# A nanobody on the strands and loops of a bacterial iron chaperone

The surface covered in this design was a patch of β-strands on a bacterial iron chaperone, together with the surrounding loops and the chain's C-terminal tail. It offered aromatic and aliphatic side chains alongside polar and positively charged ones. The binder was a nanobody, numbered here sequentially along its chain, as is the target. All structures and effects on binding are a model's informed guesses, and none was measured.

Target sequence: MTFDDYLQRIADEKPRERMRNLLLHVQRTFPELKPVIKWNQPMFTDHGTFIIGFSIAKKHIALAPEYVALEAFRDDFLARGYKLTKMLVQIPHTNNVDEALIDRVIAFNINYKKDRDGFWLPSR

Starting nanobody: QVQLVESGGGLVQAGGSLRLSCTASGRLSSNYDVAWFRQAPGKERDRVSAIDLSDGDTWYHDSVKGRFTISRDNAKNTVYLQMNSLKPEDTAVYYCAAGTGILFGDEEYYDYWGQGTQVTVSS

A model of the two together, with the target as the first chain:
């Protein structure tokens, strides 16, 4: 399954194009990351480790940055009006997707996980 | 409409084993994952394992890794959780859930839930 196949399954055009633009942005900004579909969600990996994943829901795009990055950028996410769960950042479809912040999160995870072998961080 | 039914819970001595089953009464999307959650008294419900129905990839919480094994039988529309080397801290109600696979176990992305089955591990 490709990102295009994933995107075709999003019924509403506006959320689909927001997700498409976000995925393209990440691919262009971090060309070293490998794009994959796992767990029916678009993800980016580096040397076999998970860096960031995305999903879409009725009212938001969700970022999955794992717990270390979620805690490190908590105040930055809250300042943008994003909703935080235990493990996810939810960007309402009515809010701007702050690509510069997302770039910082990705760069953080690339560096944090550069010497790790496991796909996921250890469970918290 | 899909219903999930868990079975296989019970009382077991520490060090023992149990196998939980989760059978779906209808067709689940191949894009779903099936997860086992557990909730001990006074605690939040947490995901302990999951299997991606599209490719069979699995995930385990570190507290159960090496002791629990999730598997599926597509012909029986059933997902299993083999629980070995059980400890008293594994005591909980175990729930089967199915949904659009979302990272790190957020319950709001799981569309279907079973009613739960009690697992009690005595010392």
């Amino acid at each position: 399954m490709t990102f295009d196949d994933y995107l075709q399954r999003i019924a509403d055009e506006k959320p689909r194009e927001r997700m498409r633009n976000l995925l393209l942005h990440v691919q262009r900004t971090f060309p070293e990351l490998k794009p994959v579909i796992k767990w029916n969600q678009p993800m980016f990996t580096d040397h076999g480790t998970f860096i960031i994943g995305f999903s879409i829901a009725k009212k938001h795009i969700a970022l999955a940055p794992e717990y270390v990055a979620l805690e490190a950028f908590r105040d930055d996410f809250l300042a943008r009006g994003y909703k935080l769960t235990k493990m996810l950042v939810q960007i309402p479809h009515t809010n701007n997707v702050d690509e510069a912040l997302i770039d910082r999160v990705i760069a953080f995870n690339i560096n944090y996980k550069k010497d790790r072998d496991g796909f996921w961080l250890p469970s918290r | 409409q899909v219903q999930l039914v868990e079975s296989g819970g019970g009382l077991v001595q520490a060090g023992g084993s149990l196998r939980l089953s989760c059978t779906a009464s209808g067709r689940l999307s191949s894009n779903y994952d099936v997860a086992w959650f557990r909730q001990a008294p006074g605690k939040e419900r947490d995901r302990v394992s999951a299997i991606d129905l599209s490719d069979g990839d699995t995930w385990y919480h570190d507290s159960v890794k090496g002791r629990f094994t999730i598997s599926r039988d597509n012909a029986k529309n059933t997902v299993y959780l083999q629980m070995n080397s059980l400890k008293p801290e594994d005591t909980a109600v175990y729930y089967c859930a199915a949904g659009t696979g979302i990272l790190f176990g957020d319950e709001e992305y799981y569309d279907y839930w079973g009613q739960g089955t009690q697992v009690t591990v005595s010392s």

At the outset, the binder's D33, A50, D52 and W59 surrounded target W39, while its CDR3 loop reached toward target M87, L88 and W120. Each round made swaps in the working design, the best so far, and was judged against it.

## CDR3 and its neighboring loops

Round 1 introduced S54D in CDR2 and I102F in CDR3, and predicted engagement with the target was severely impaired. Binder S54 had grazed target N40, and I102 had rested against target L88. The variant could not be placed reliably, so contacts offered no explanation.

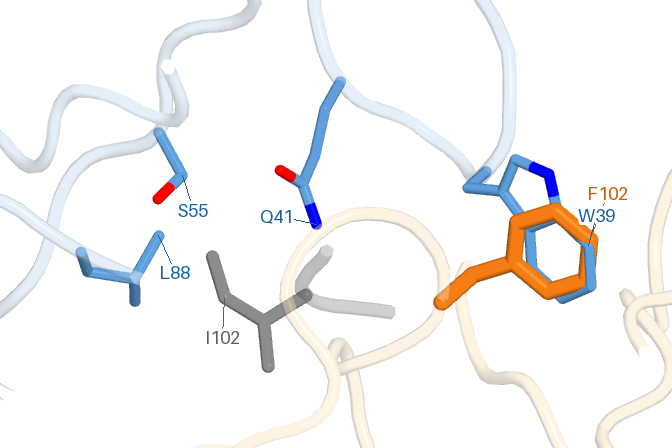
I102F, overlaid on the earlier pose, near target W39, Q41, S55 and L88, with the old side chain gray, the new one orange and target residues blue. In every panel, a dashed line is a polar contact in that particular model; some don't hold up in repeat predictions, and the text doesn't count them.

With N31F in CDR1 and I102G installed in round 2, the nanobody was a roughly equivalent binder in the model. F31 lost the asparagine's hydrogen bonds to target R9 and N40, and G102 gave up target L88. Binder Y32 took over contacts with R9 and N40, and binder D55 paired with target K38, perhaps compensating. The starting design was retained.

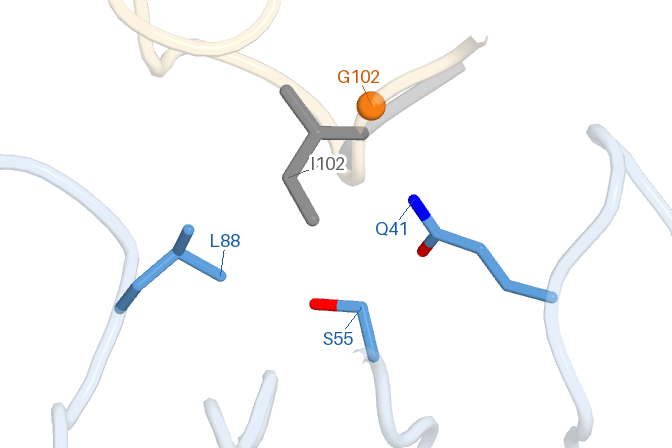
I102G beside target Q41, S55 and L88.

Round 3 set D57R in CDR2, with F104S and D106M in CDR3, against the working design: predicted binding was far weaker. No dependable pose emerged. Binder D57 had formed a salt bridge with target K38, F104 had lain against a largely hydrophobic patch including target M87 and W120, and D106 had hydrogen-bonded to target T85. Charge reversal, lost bulk or the missing acceptor could each have been responsible.

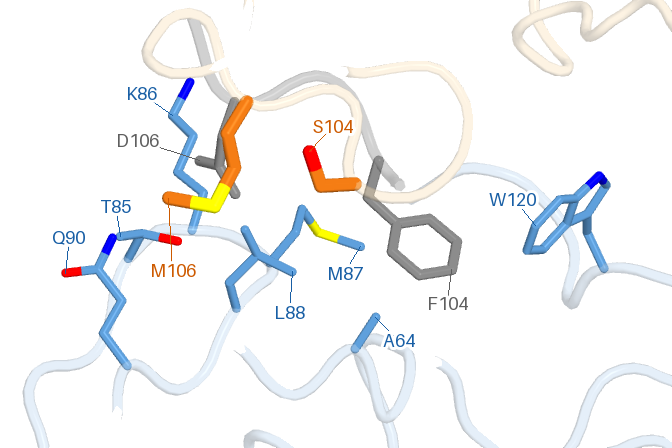
F104S and D106M, overlaid on the earlier pose, near target T85, M87, L88 and W120.

In round 4, D33A in CDR1 and I102F appeared to improve binding. A33 still touched target W39, without holding a charge against its ring. F102 reached beyond target L88 to Q41 and A64, plausibly filling more space than isoleucine. Binder D55 gained a salt bridge to K38, although N31 lost target R9 and F104 lost target F50 and A64. This became the working design. Since I102F also featured in round 1, its companion swap evidently mattered.

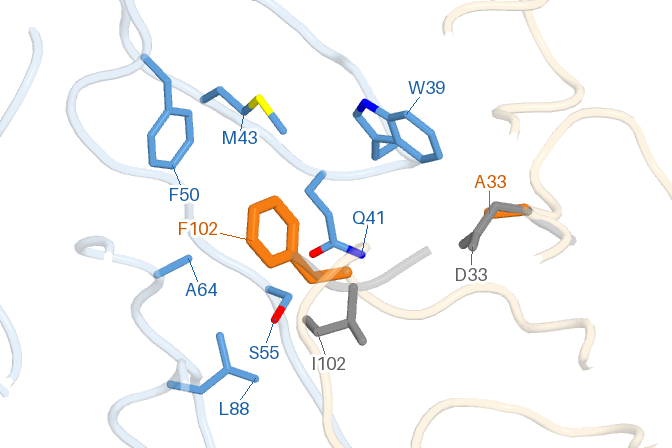
I102F and D33A with target W39, Q41, A64 and L88.

When the binder took on N31F and F102I in round 5, its modelled engagement was impaired. F31 lost target N40, which binder Y32 picked up, and I102 touched target S55 in place of Q41, A64 and L88. As N31F had been tolerated in round 2, losing the ring at 102 was the likelier cause, though that swap was not isolated.

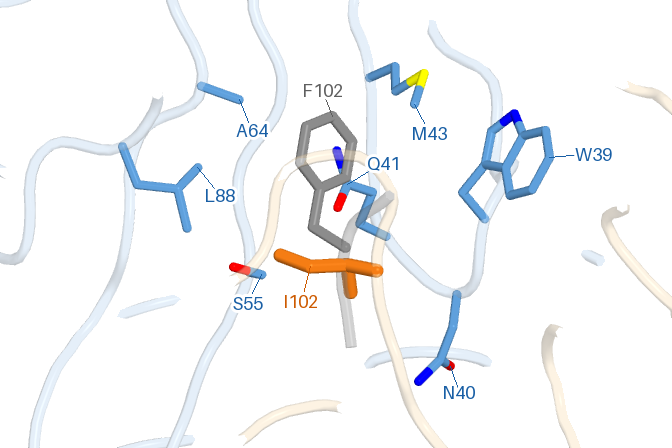
F102I among target Q41, S55, A64 and L88.

## Around the target's tryptophans

With A33Y and F104V installed, round 6 gave an inferior predicted binder. Y33 maintained contact with target W39, but V104 met target L88 instead of M87 and W120. Valine may have been too short to span that patch.

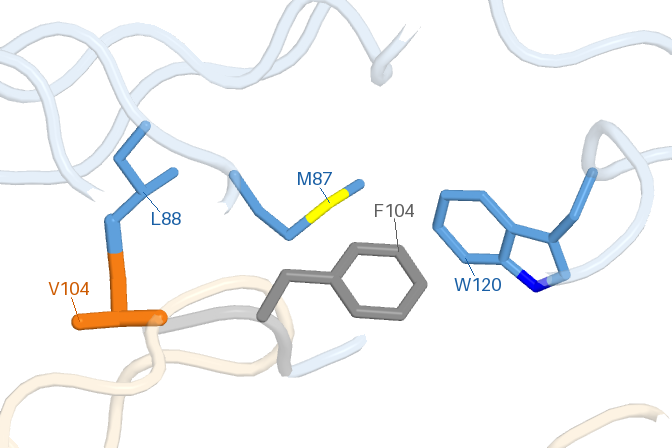
F104V near target M87, L88 and W120.

Round 7 compared A50F in CDR2 and F104W with the working design: expected binding was much weaker. Binder A50 had sat against target W39, and F104 against M87 and W120. Both side chains grew, so crowding was conceivable, but the pose was too uncertain to tell.

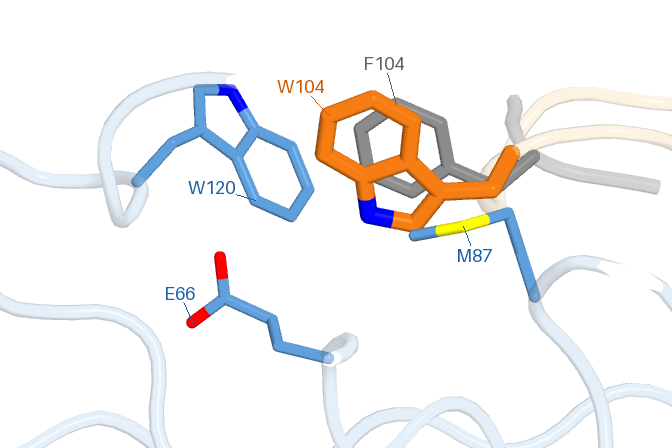
F104W with target E66, M87 and W120.

In round 8, D57S and the CDR3 swaps T100G and G105W appeared to impair binding. S57 reduced the salt bridge with target K38 to a hydrogen bond and lost W39. The backbone hydrogen bond at binder position 100 moved from target N40 to Q41. W105 reached target M87 while binder F104 lost it, so the added ring may only have traded one contact for another.

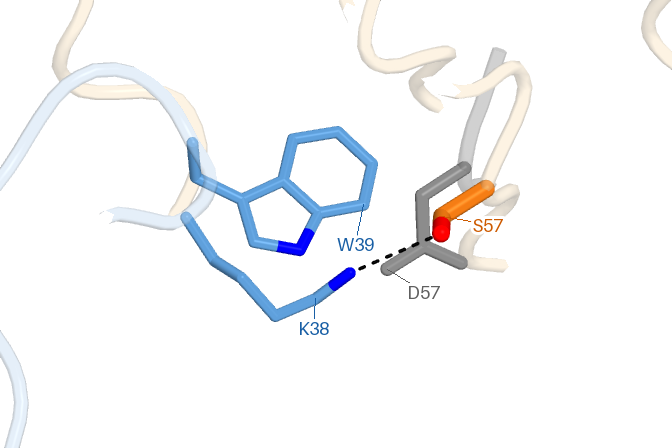
D57S beside target K38 and W39.

Once the binder took on D57K and F102W in round 9, predicted engagement fell sharply. The model found no trustworthy arrangement. Lysine might have repelled target K38, the aspartate's former partner, and tryptophan might have overfilled the space by target Q41, A64 and L88.

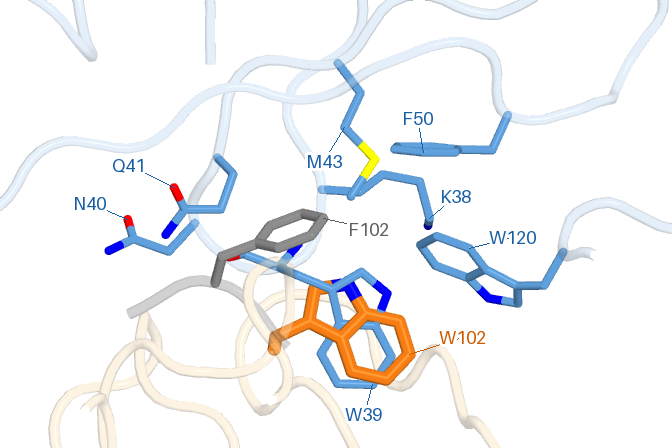
F102W, overlaid on the earlier pose, near target W39, Q41, M43 and W120.

With T58V in CDR2 and G101I and D106Y in CDR3, round 10 produced a far inferior binder in the calculation. Binder T58 and G101 had only skimmed target W39, G101 also brushing Q41, while D106 had leaned on target T85. With no reliable pose, the cause remained open.

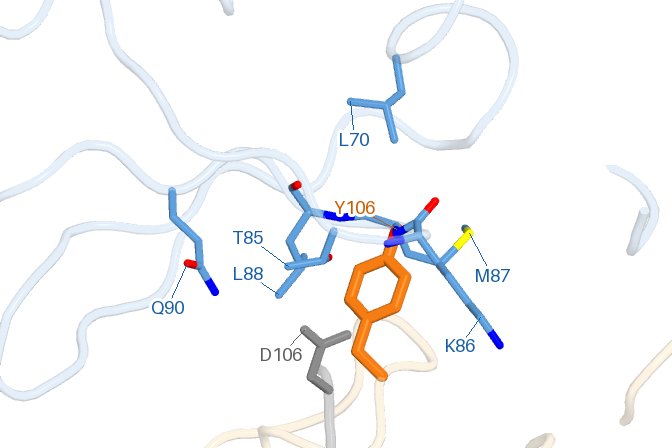
D106Y, overlaid on the earlier pose, near target T85, K86, M87 and L88.

Round 11 weighed D52E in CDR2 and F102K against the working design: modelled binding was far weaker. E52 preserved the aspartate's contact with target W39 and its hydrogen bond to that residue's backbone. K102, however, abandoned target A64 and L88 and only brushed W39 and Q41. A charged, flexible chain was probably a poor substitute for the nonpolar ring.

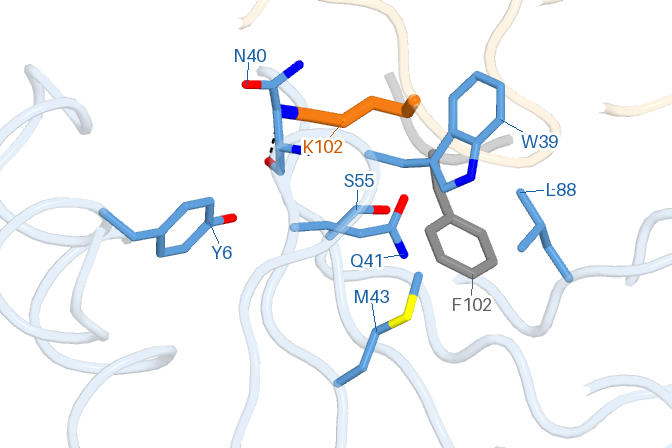
K102 from the F102K swap near target W39, Q41, S55 and L88.

## CDR3 and the polar rim

In round 12, G101M and L103P, both in CDR3, appeared to improve binding. M101 reached target S55, which glycine had not, and P103 retained leucine's contacts with target W39 and W120. Binder D106 gained hydrogen bonds to target T85 and the K86 backbone, and binder Y109 settled against target H60. Proline may have steadied the loop while methionine added surface. Both swaps were carried forward.

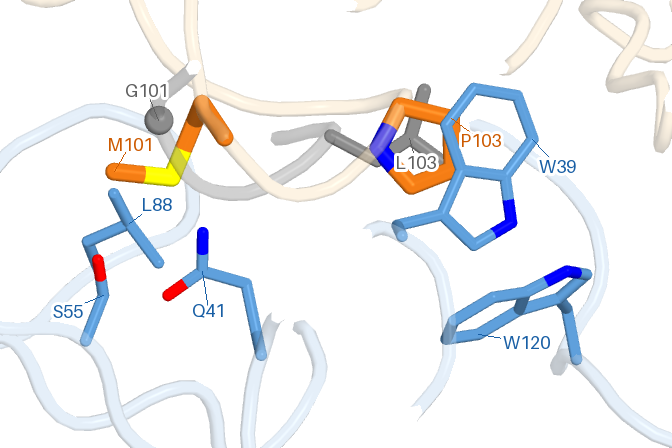
L103P and G101M with target W39, S55 and W120.

When the binder took on T58D and the CDR3 swap E108R in round 13, its expected engagement was greatly impaired. Position 58 remained marginal to target W39. R108 lay against target T85, forfeiting glutamate's hydrogen bond to target Q90. Binder D57, M101 and D106 also lost packing, suggesting a wider disturbance.

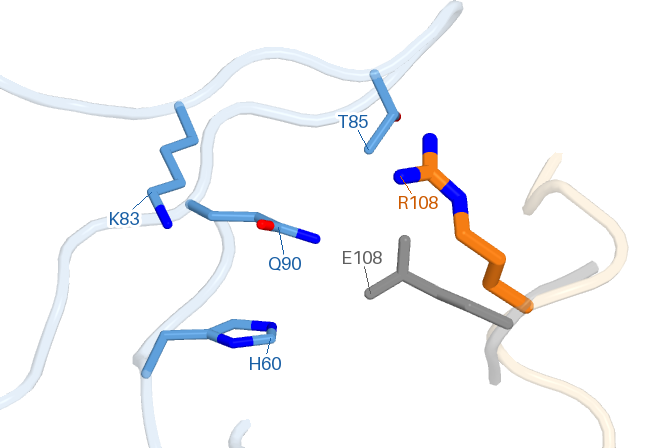
E108R near target H60, K83, T85 and Q90.

With N31Q and D106V installed in round 14, the predicted binder was inferior. Q31 touched target R9 as well as N40. V106 stayed against target T85, but its nonpolar side chain could not replace the aspartate's hydrogen bonds to T85 and the K86 backbone, a plausible source of the decline.

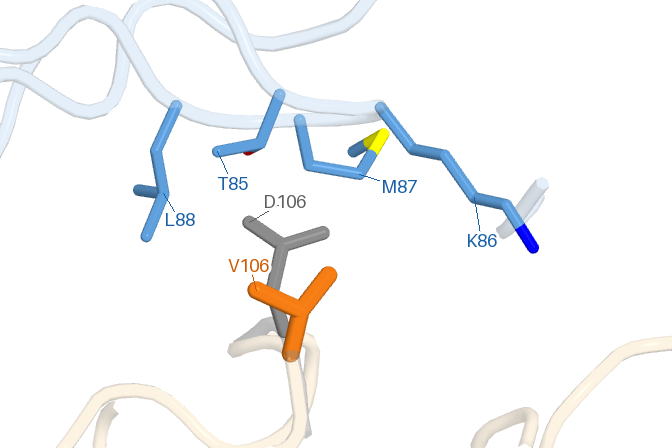
D106V beside target T85, K86, M87 and L88.

Round 15 set T100S, F104Y and G105P against the working design: computed binding was weaker. S100 made a backbone hydrogen bond to target N40, which threonine had only grazed, and P105 newly touched target M87. Y104 kept target A64 but exchanged M87 and W120 for L88. The added hydroxyl or the adjacent proline may have shifted the ring.

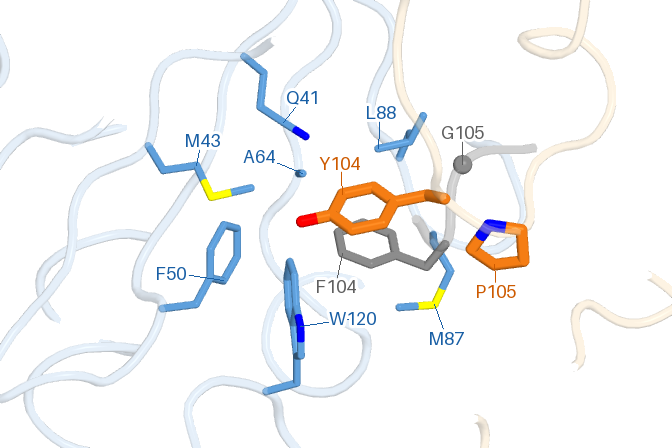
F104Y and G105P near target A64, M87, L88 and W120.

In round 16, N31D, D57E and T100N appeared to improve binding. D31 kept target N40 and added a salt bridge to target R9. E57 preserved both the K38 salt bridge and the W39 contact, and N100 formed a hydrogen bond to target Q41. Better charge and polar pairing probably contributed, although no swap could be credited alone. This became the working design.

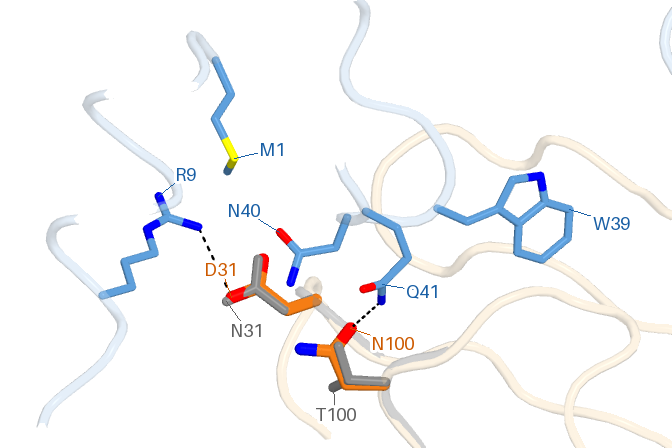
N31D and T100N with target R9, N40 and Q41.

When the binder took on N100D and M101G in round 17, predicted engagement was impaired. D100 still hydrogen-bonded to target Q41, but G101 lost target S55. The salt bridge to target K86 passed from binder framework residue E44 to D46. Losing methionine's surface was a plausible cause, though the added charge could also have mattered.

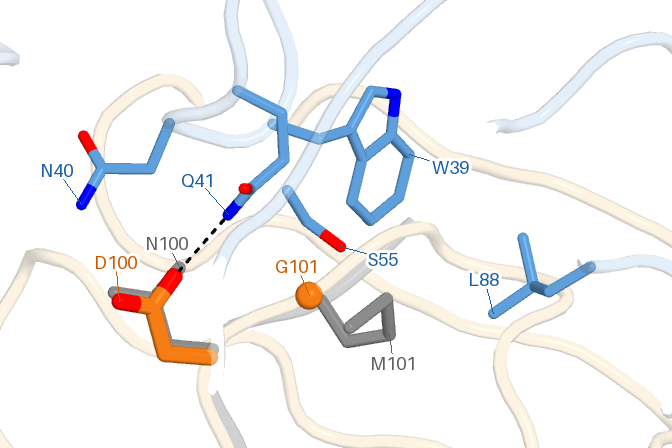
N100D and M101G near target Q41 and S55.

## The interface as a whole

The best design was that of round 16, carrying N31D, D33A, D57E, T100N, G101M, I102F and L103P. Its predicted binding was far better than that of the starting nanobody, and its interface was modelled with confidence.

Final nanobody: QVQLVESGGGLVQAGGSLRLSCTASGRLSSDYAVAWFRQAPGKERDRVSAIDLSDGETWYHDSVKGRFTISRDNAKNTVYLQMNSLKPEDTAVYYCAAGNMFPFGDEEYYDYWGQGTQVTVSS

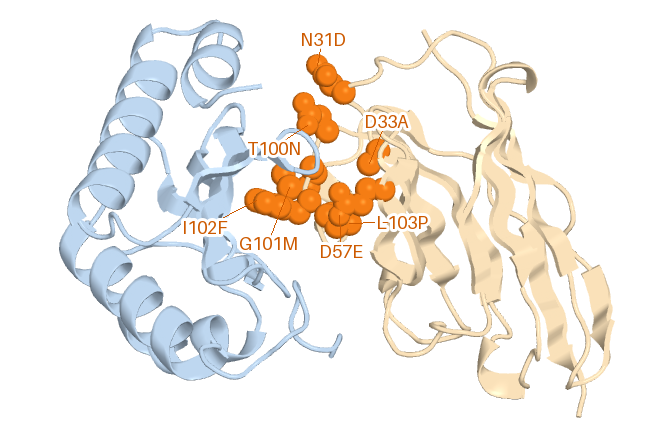
The whole final complex, with the target pale blue, the binder pale orange and side chains that differ from the start as orange spheres.

The predictions favored a nonpolar center. Binder A33, A50, W59 and P103 enclosed target W39. Phenylalanine suited binder position 102, against target Q41, M43, A64 and L88, and position 104, against A64, M87 and W120. Methionine at 101 extended the contact to target S55.

Around that center, they favored acidic binder residues facing target cations: D31 for R9, E57 for K38 and E44 for K86. Hydrogen-bonding side chains completed the rim, with N100 at target Q41, D106 at T85, E108 at Q90, Y109 at H60 and Q90, and framework H61 and D62 along the target's tail.

They disfavored variants with positive charge at binder positions 57, 102 or 108, replacements for F104 or D106, or a departure from F102 once it was installed. Every such variant carried other swaps too, so these cautions are inferences about combinations.